# An antibody Fv against an actinomycete DUF4274 protein

A methionine on a loop, just after a proline, is the landmark of this site, with an acidic stretch leading up to it and charged helices nearby. The target is a DUF4274 domain-containing protein from Actinomycetes, possibly just one domain of it. All structures and binding outcomes here are computational predictions, made in silico rather than measured.

Target sequence: MHCDDEEFEQLRLLDRLRRDNPVLTAWLTRHSNAFPAWTSRHKGVWDFSLDSLDRLETLVRAAYPGYDEARDGEDGDLLPVAAWYLGEVHNRHFGTSWQYHPDSPTAAGPRIRPFVMPPWERIFDYEDEDGIEDDARPMFTPMEALYRLFVPGTPPLRDGSPYEPTA

Starting Fv: VH: EVQLVESGGGLVQPKGSLKLSCAASGFTFSKKWMNWVRQAPGKGLEWVARIYDKKLSYATYYADSVKDRFTISRDDSQSMLYLQMNNLKTEDTAMYYCVRESKKYTDYREIEVLDYWGQGTLVTVSA VL: DIQMTQSTSSLSASLGDRVTISCRASQDIYGYLNWYQQKPDGTVKVLIYYTDKLHSGVPSRFSGSGSGTDYSLTISNLEQEDIATYFCQQNFMLPLTFGGGTKLEIK

Predicted structure:
């Protein structure tokens, strides 16, 4: 049995564990259920379009004076549903799906940071020129992207995706 | 085998100009962010400039020490990185490195790394 | 701009020793801290990215740690090939900035 084959199989196992994480499922359910009320508090067109990311950026930038304040708001009213929405926009436009690392602390509470990633069957599309040593599929963590809006030089939220559009 | 080969260094007088080139091979150049980093003799490393890829419209950023005097550019069809240096000063004397910037991944985020460095080309600015 | 400080400019140690090189940022950089090795011939290689992640091919005797403003590179079981200057670098925001370097010599 080749060592590279064993390492590749471990990456595949990790991918499945990240997709099938019960903490992730609960987080997704919580925020999808909260979304209707959230749209009532934050008026706008929330149609999961790429254009709606400009509106999301405006909303988030107006809510906080800076990076540290946004990070402190990670478990507040605005950002958790905003992060869910941003990830859902990515899933629809770039073919990604939600993941959460299985080794994350079970006592993490509302400060978990699920991410999106292209599906496993596309792992070779993201291979580095050095070959596959690790899972090189780009990760996009919506909560991180939201508070990095307050870092000078960060691209607009609409342009900040590491993915190529699916169509 | 990633290779970055700088050229165009040399001796130049103050207020002169010089254009550095970097030939890249062994990777998909058009998908990487590229940088120039310099090191004055006996000194530490100083980041000079970054140029992004096509997805970010080839945006450029410069250290304050070189802003408005230096221009970073790239030619993706030929896998070339350039640094046009104008109005050179004695403090610009340094070894200039062509540096690839790549994305690496942690458990929960994407990180940019200056992961491959050329051998450098020496620029000497003296009266 | 974020200032990166390596307070120890040079360090001497014996083969087999464990050495720690410190790096301090002028503000929180949230773990966006890389370590580079520059050999005497000028060759530069990345060792550690994002505080504690080993770059491919880097020996396991190198490790990184830290948080907030305070970061460290540790070399266990020091070898002759580890004679180099070590730079920390933040990539939290532009401009990218390096520490002044710590030159490591073997006694």
């Amino acid at each position: 049995m080749h060592c590279d084959d064993e390492e590749f199989e471990q990456l595949r196992l990790l991918d499945r564990l990240r997709r099938d994480n019960p903490v992730l499922t609960a987080w997704l359910t919580r925020h999808s259920n909260a979304f209707p009320a959230w749209t009532s508090r934050h008026k706008g067109v929330w149609d999961f379009s790429l254009d709606s990311l400009d509106r999301l950026e405006t909303l988030v930038r107006a809510a906080y004076p800076g990076y540290d304040e946004a990070r402190d708001g990670e478990d507040g009213d605005l950002l958790p549903v905003a992060a869910w929405y941003l990830g859902e926009v990515h899933n629809r436009h770039f073919g990604t799906s939600w993941q959460y690392h299985p080794d994350s602390p079970t006592a993490a509470g509302p400060r978990i940071r699920p991410f999106v990633m292209p599906p496993w069957e596309r792992i070779f599309d993201y291979e580095d020129e050095d070959g596959i040593e690790d899972d090189a599929r780009p990760m996009f963590t919506p909560m991180e992207a939201l508070y990095r809006l307050f870092v000078p030089g960060t691209p607009p939220l609409r342009d900040g995706s590491p993915y190529e559009p699916t169509a | 085998e990633v290779q970055l080969v700088e050229s165009g260094g040399g001796l130049v007088q103050p207020k002169g100009s010089l254009k550095l080139s970097c030939a890249a091979s062994g990777f998909t150049f058009s998908k990487k962010w590229m940088n120039w980093v310099r090191q004055a003799p006996g000194k530490g490393l100083e980041w000079v400039a970054r140029i992004y890829d096509k997805k970010l419209s080839y945006a450029t950023y410069y250290a304050d020490s070189v802003k408005d005097r230096f221009t970073i550019s790239r030619d993706d069809s030929q896998s070339m990185l350039y640094l046009q240096m104008n109005n050179l000063k004695t403090e610009d004397t340094a070894m200039y490195y062509c540096v690839r910037e790549s994305k690496k991944y942690t458990d929960y985020r994407e990180i940019e790394v200056l992961d491959y460095w050329g051998q450098g080309t020496l620029v000497t600015v003296s009266a | 701009d974020i200032q990166m400080t390596q307070s120890t400019s040079s360090l001497s140690a014996s083969l087999g020793d464990r050495v720690t090189i410190s790096c301090r940022a002028s503000q929180d950089i949230y773990g966006y801290l890389n370590w580079y090795q520059q050999k005497p011939d000028g060759t530069v290689k990345v060792l550690i990215y994002y505080t504690d992640k080993l770059h491919s091919g880097v020996p396991s005797r190198f490790s990184g740690s830290g948080s907030g403003t305070d970061y460290s590179l540790t070399i266990s079981n020091l070898e002759q090939e580890d004679i180099a200057t070590y730079f920390c670098q933040q990539n939290f925001m532009l401009p990218l900035t390096f520490g002044g370097g710590t030159k490591l010599e073997i006694k």

HC and LC mark the binder's heavy and light chains, each numbered sequentially. Every step is compared with the parent, meaning the best design up to that point.

## CDR-H3 and the methionine loop

Step 1 is HC K104D+Y108F with LC F92D. HC K104 grazes target D128, and the backbone of HC Y108 hydrogen bonds to target T141. LC F92 rests against target Y67, R148 and V151, with a backbone hydrogen bond to R148.

The calculation strongly disfavors the combination and finds no reliable binding pose. Replacing a well-packed ring with a small charged group is a plausible cost, as is putting an aspartate near target D128, but the effects cannot be separated.

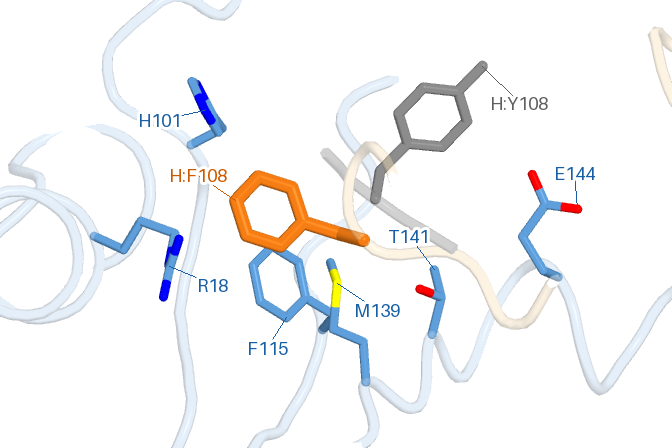
HC Y108F laid onto the parent's pose near target H101, M139 and T141, with the old side chain gray, the new one orange and target residues blue. Here and below, any dashes link polar atoms that lie close in one sampled model; a bond that most other predictions lack is treated as absent in the text.

Step 2 is HC Y105H+Y108R with LC Y30I. HC Y105 lies against target A136, P138 and M139, and HC Y108 has its backbone bond to target T141. LC Y30 packs against target Y67 and R71 and hydrogen bonds to D68.

This variant ranks far worse, again without a trustworthy pose. Isoleucine cannot make the hydrogen bond of LC Y30, which may contribute, but three tyrosines are gone at once.

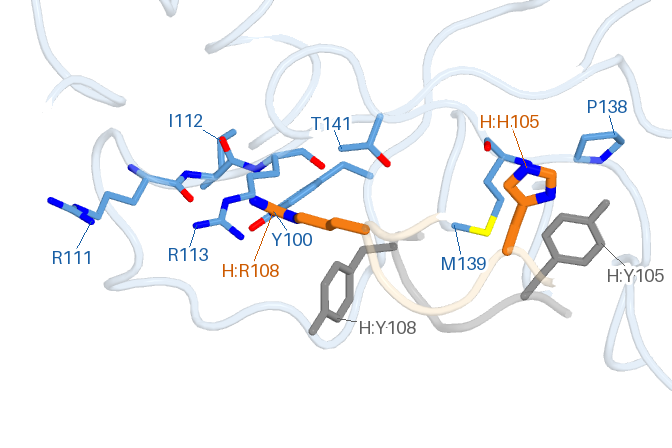
HC Y105H+Y108R laid onto the parent's pose, with target R113, P138, M139 and T141.

Step 3 is HC Y105N+E110Q. The tyrosine covers target A136, P138 and M139, while the glutamate only brushes target M139 and P162.

Predicted binding is much stronger, and this becomes the parent. HC N105 still touches target M139 and now hydrogen bonds to the backbone of D135 and R137. HC Q110 stays peripheral, and LC M93 loses contact with target P152. A short amide suits exposed loop backbone, so asparagine is the likelier contributor, though removing a negative charge may also help.

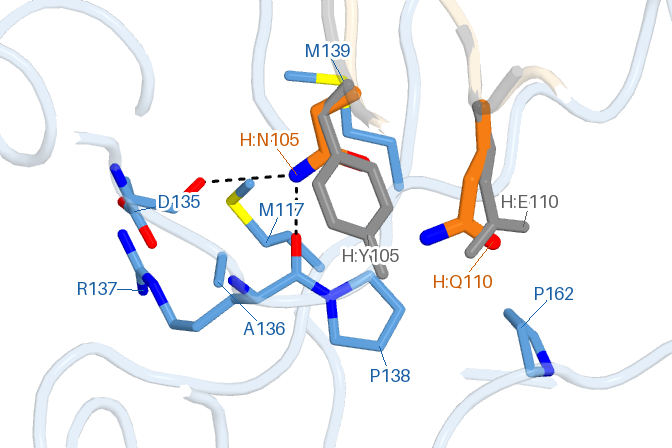
HC Y105N+E110Q beside target D135, R137, P138, M139 and P162.

## Around the acidic loop

Step 4 is HC D107E+Y116R with LC S56Y. HC D107 sits against target H101, while HC Y116 and LC S56 each make only glancing contact with target D130.

The variant comes out ahead in the prediction, and all three substitutions carry forward. HC E107 keeps the H101 contact, HC R116 forms a salt bridge with target D130, and LC Y56 reaches target I132. A positive charge for the aspartate and a ring for the isoleucine both make chemical sense, but neither is tested alone.

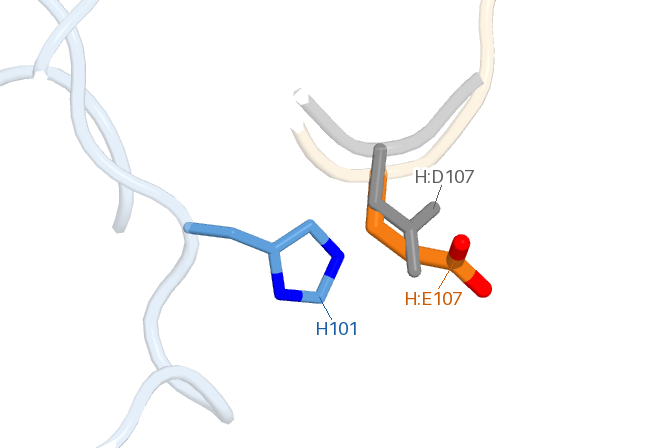
HC D107E next to target H101.

Step 5 is HC T106I, at a threonine that hardly reaches target M139.

It ranks worse. Isoleucine gets no better hold on M139, and LC Y30 loses its packing with target R71. The local contacts do not explain the drop; perhaps the small polar threonine helps shape CDR-H3.

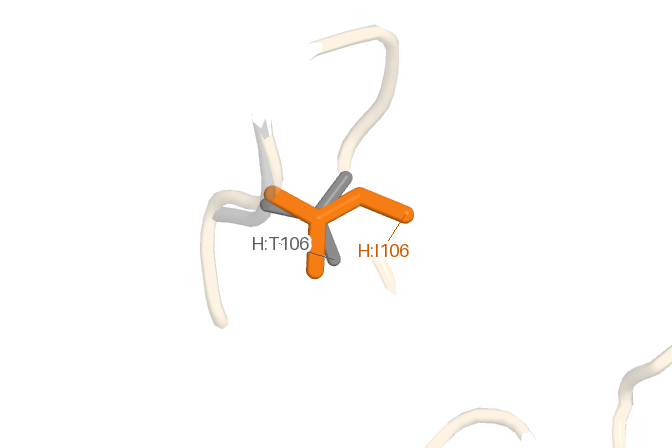
HC T106I, with no target residue close enough to draw.

Step 6 is HC T106E+R116Y, replacing the threonine at the edge of target M139 and the arginine paired with target D130.

The pair is disfavored by the calculation. HC E106 has no lasting target contact and HC Y116 only skims D130, although LC M93 regains target P152. The lost salt bridge is a tempting explanation, but step 5 shows that changing HC 106 can be costly by itself.

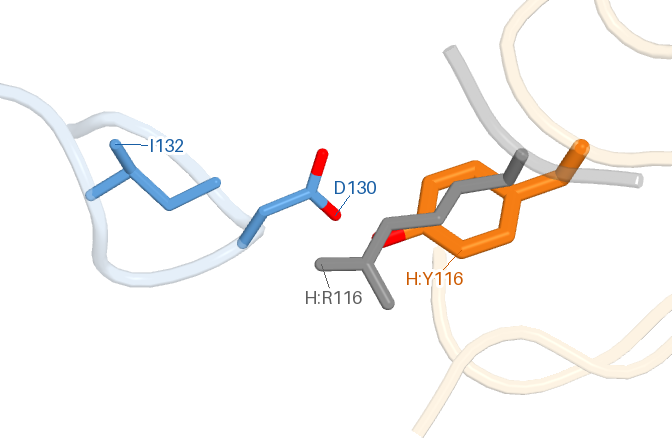
HC R116Y near target D130 and I132.

Step 7 is HC T106W+R116K, again starting from a faint contact with target M139 and the salt bridge to target D130.

The result is a poorer predicted binder. Neither new residue holds a steady contact, even though lysine keeps the charge. The pose also shifts: among other changes, HC Y108 gains target R113 and E144, while HC L56 leaves target D159. A bulky tryptophan may disturb the loop, but either substitution could be responsible.

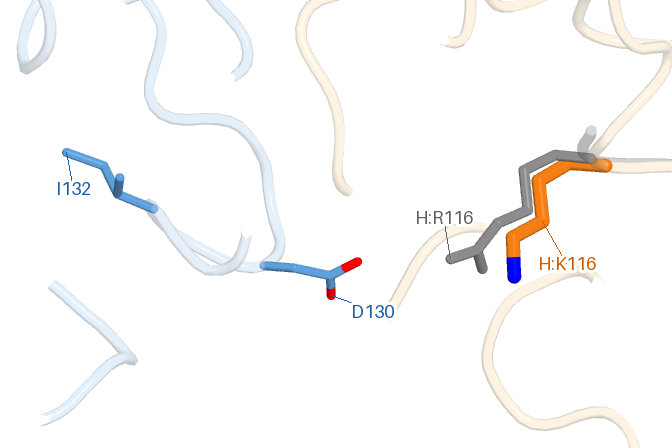
HC R116K near target D130 and I132.

## The light chain and the target helices

Step 8 is LC Y32H+F92Y. In the parent, LC Y32 hydrogen bonds to target E144, and LC F92 packs against target Y67 and V151 while its backbone bonds to R148.

Predicted binding is much weaker. LC H32 makes no steady contact, and LC Y92 retains only Y67. Histidine may be too short to reach E144, and the added hydroxyl may fit poorly beside nonpolar V151. Their shares of the loss are unknown.

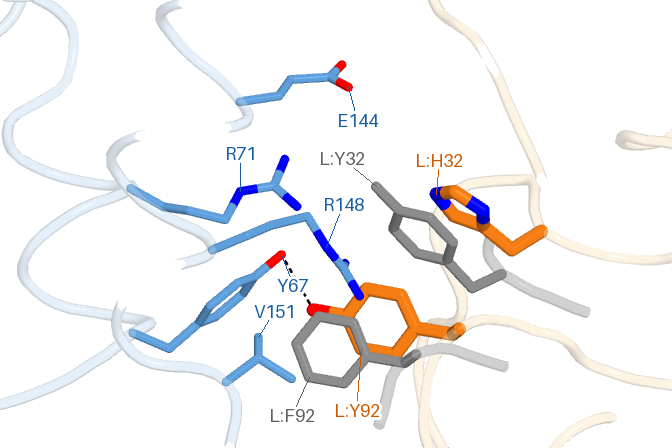
LC Y32H+F92Y among target Y67, E144, R148 and V151.

Step 9 is LC Y30M. This tyrosine lies against target Y67 and R71 and hydrogen bonds to D68.

It comes out behind in the prediction. Methionine keeps only R71, and LC F92 slips away from target V151. This single substitution suggests that a flexible hydrophobic chain cannot stand in for a flat ring bearing a hydroxyl.

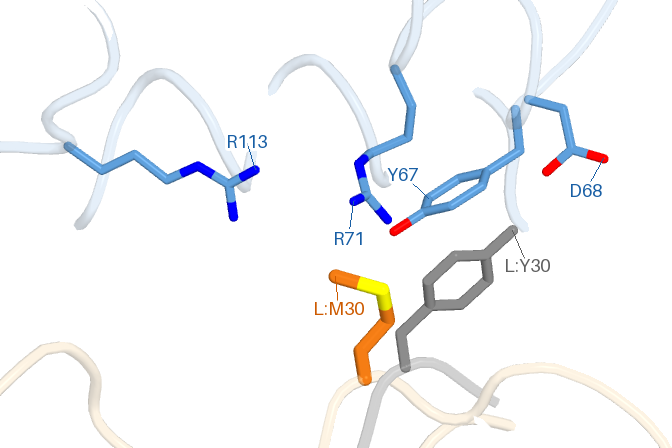
LC Y30M facing target Y67, D68 and R71.

Step 10 is HC N105L with LC Y30D. The asparagine bonds to the backbone of target R137 and touches M139, and the tyrosine engages target Y67, D68 and R71.

The design ranks far worse, and no dependable pose emerges. Leucine has no side-chain hydrogen bonds to offer, while aspartate removes the ring and would bring a negative charge toward target D68. Both are plausible penalties.

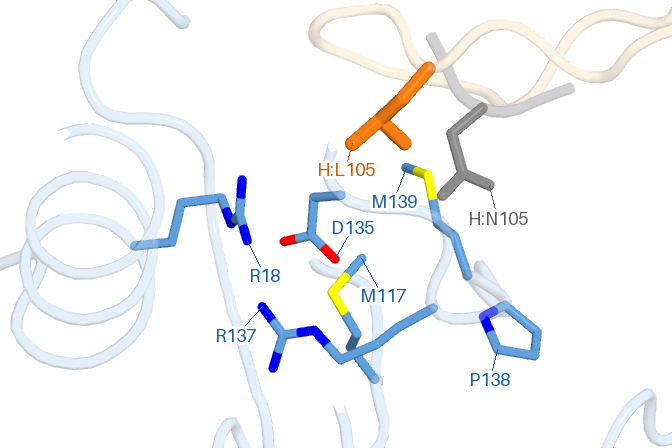
HC N105L with target D135, R137, P138 and M139.

Step 11 is HC R100K with LC Y30F. HC R100 forms a salt bridge with target D130, and LC Y30 has its usual partners, target Y67, D68 and R71.

The calculation disfavors this variant. HC K100 pairs with target E129 instead. LC F30 preserves the packing with Y67 and R71 but loses the bond to D68. That fits a useful role for the hydroxyl, although the switched salt bridge could also account for the result.

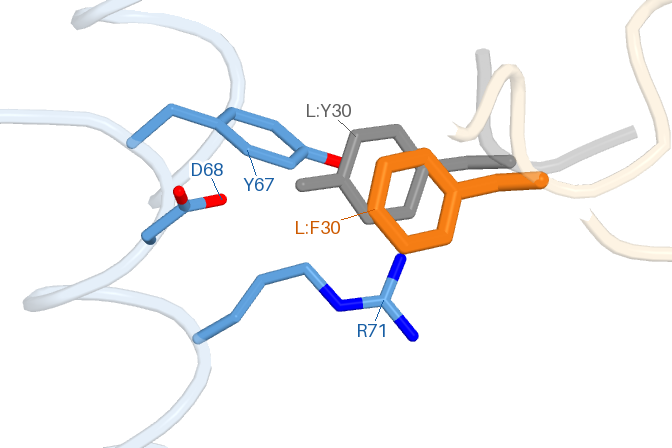
LC Y30F beside target Y67, D68 and R71.

## The heavy-chain loops across the site

Step 12 is HC N105Y+T106E+Q110Y. HC N105 holds the backbone of target R137 and touches M139. HC T106 and Q110 lie at the fringe of M139, with Q110 also near target P138 and P162.

The variant falls far behind in the prediction, with no convincing pose. Two large rings and a new charge may be more than this part of CDR-H3 can accommodate.

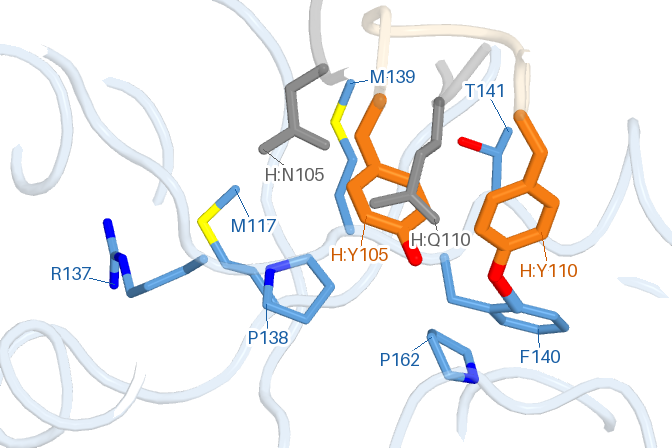
HC N105Y+Q110Y around target R137, P138, M139 and P162.

Step 13 is HC N105Y alone, returning the starting residue to the spot where asparagine meets target R137 and M139.

It is a much poorer predicted binder. Tyrosine packs against target P138 and M139 but gives up the backbone hydrogen bond, and HC Y108 loses contact with target S104. This isolates position 105 and supports asparagine as a major source of the gain in step 3. The loop appears to reward a compact polar partner more than a large ring.

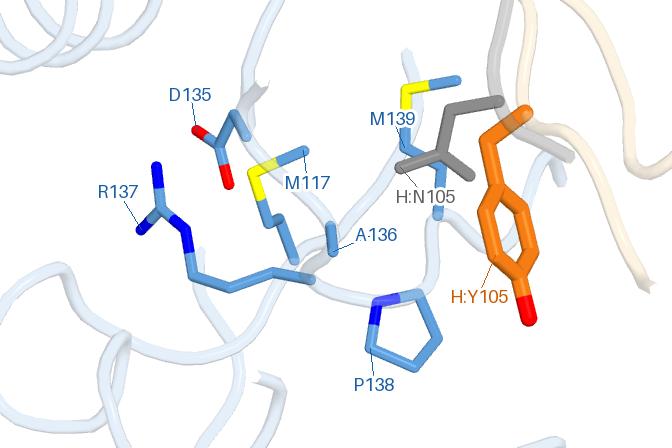
HC N105Y against target R137, P138 and M139.

Step 14 is HC F27Y+L56M+R116I. HC F27 grazes target E129, HC L56 rests on target P155 and D159, and HC R116 pairs with target D130.

Predicted binding is about the same, so the parent stays. HC Y27 remains marginal, HC M56 keeps only P155, and HC I116 has no steady partner. Elsewhere, LC F92 gains packing with target R148 and HC K55 loses packing with target S161. Unless the changes offset one another, the HC 116 salt bridge is dispensable, which points toward HC 106 in steps 6 and 7.

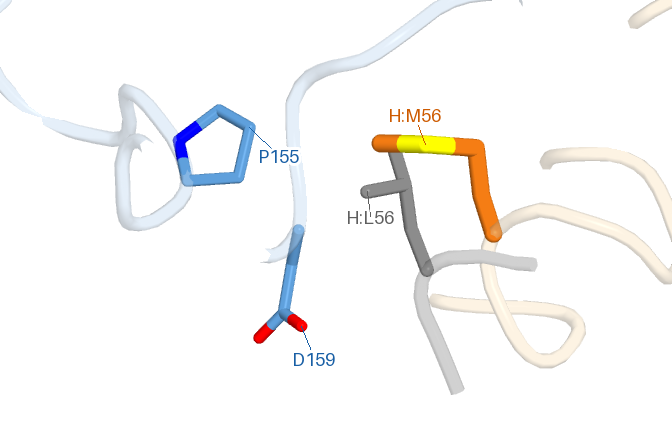
HC L56M near target P155 and D159.

Step 15 is HC R109I. The arginine packs against target E144 and forms a salt bridge with it, but also sits close to the like-charged target R113.

The substitution is favored by the calculation and joins the parent. Isoleucine packs against target T141 and E144. LC Y32 gains packing with target R148, while HC K55 loses its packing with target S161. Relief from repulsion, together with the new packing, probably outweighs the lost salt bridge.

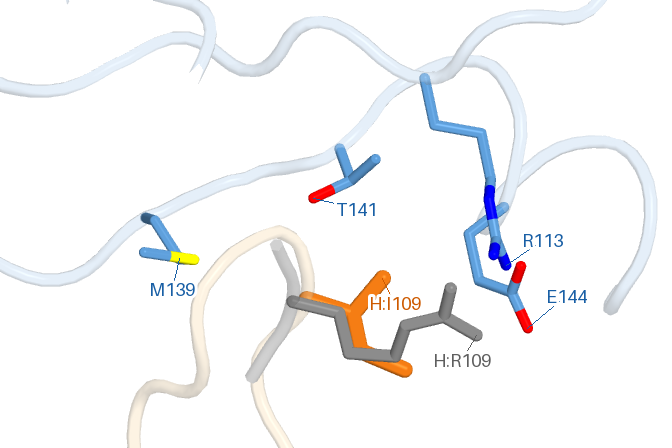
HC R109I among target R113, T141 and E144.

Step 16 is HC Y52W, at a CDR-H2 tyrosine with no consistent target contact.

It ranks level with the parent and is not kept. Tryptophan reaches target G153 and P155, but the added contact brings no clear predicted benefit.

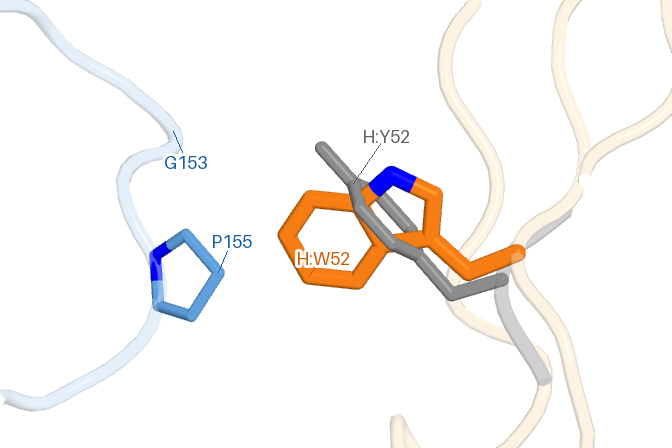
HC Y52W beside target G153 and P155.

## The whole interface

The best design is the one from step 15, carrying HC Y105N+D107E+R109I+E110Q+Y116R and LC S56Y. It ranks far better than the start, and its modelled interface is confident.

Final Fv: VH: EVQLVESGGGLVQPKGSLKLSCAASGFTFSKKWMNWVRQAPGKGLEWVARIYDKKLSYATYYADSVKDRFTISRDDSQSMLYLQMNNLKTEDTAMYYCVRESKKNTEYIQIEVLDRWGQGTLVTVSA VL: DIQMTQSTSSLSASLGDRVTISCRASQDIYGYLNWYQQKPDGTVKVLIYYTDKLHYGVPSRFSGSGSGTDYSLTISNLEQEDIATYFCQQNFMLPLTFGGGTKLEIK

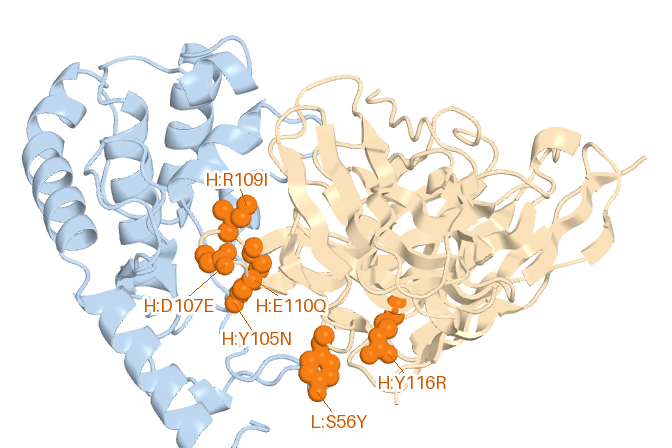
The final complex, with the target pale blue, the binder pale orange and side chains that differ from the start as orange spheres.

The predictions favor a small hydrogen-bonding residue, asparagine, at HC 105, where it meets the backbone of target R137 beside M139. At HC 109 they prefer isoleucine against target T141 and E144 to an arginine near target R113. Threonine is the best residue tried at HC 106, despite its minimal contact.

On the helices, the predictions favor keeping the light-chain aromatics: LC Y30 for target Y67, D68 and R71, LC Y32 for target E144 and R148, and LC F92 for target Y67 and V151. Only LC 30 is tested alone. Target E129 and D130 are met by positive charges at HC K32, R100 and R116, though the last seems replaceable, and LC Y56 covers nearby target I132.

The calculations argue against tyrosine at HC 105, larger side chains at HC 106, positive charge beside target R113, and losing the tyrosine at LC 30. Extra bulk at HC 52 appears to offer little.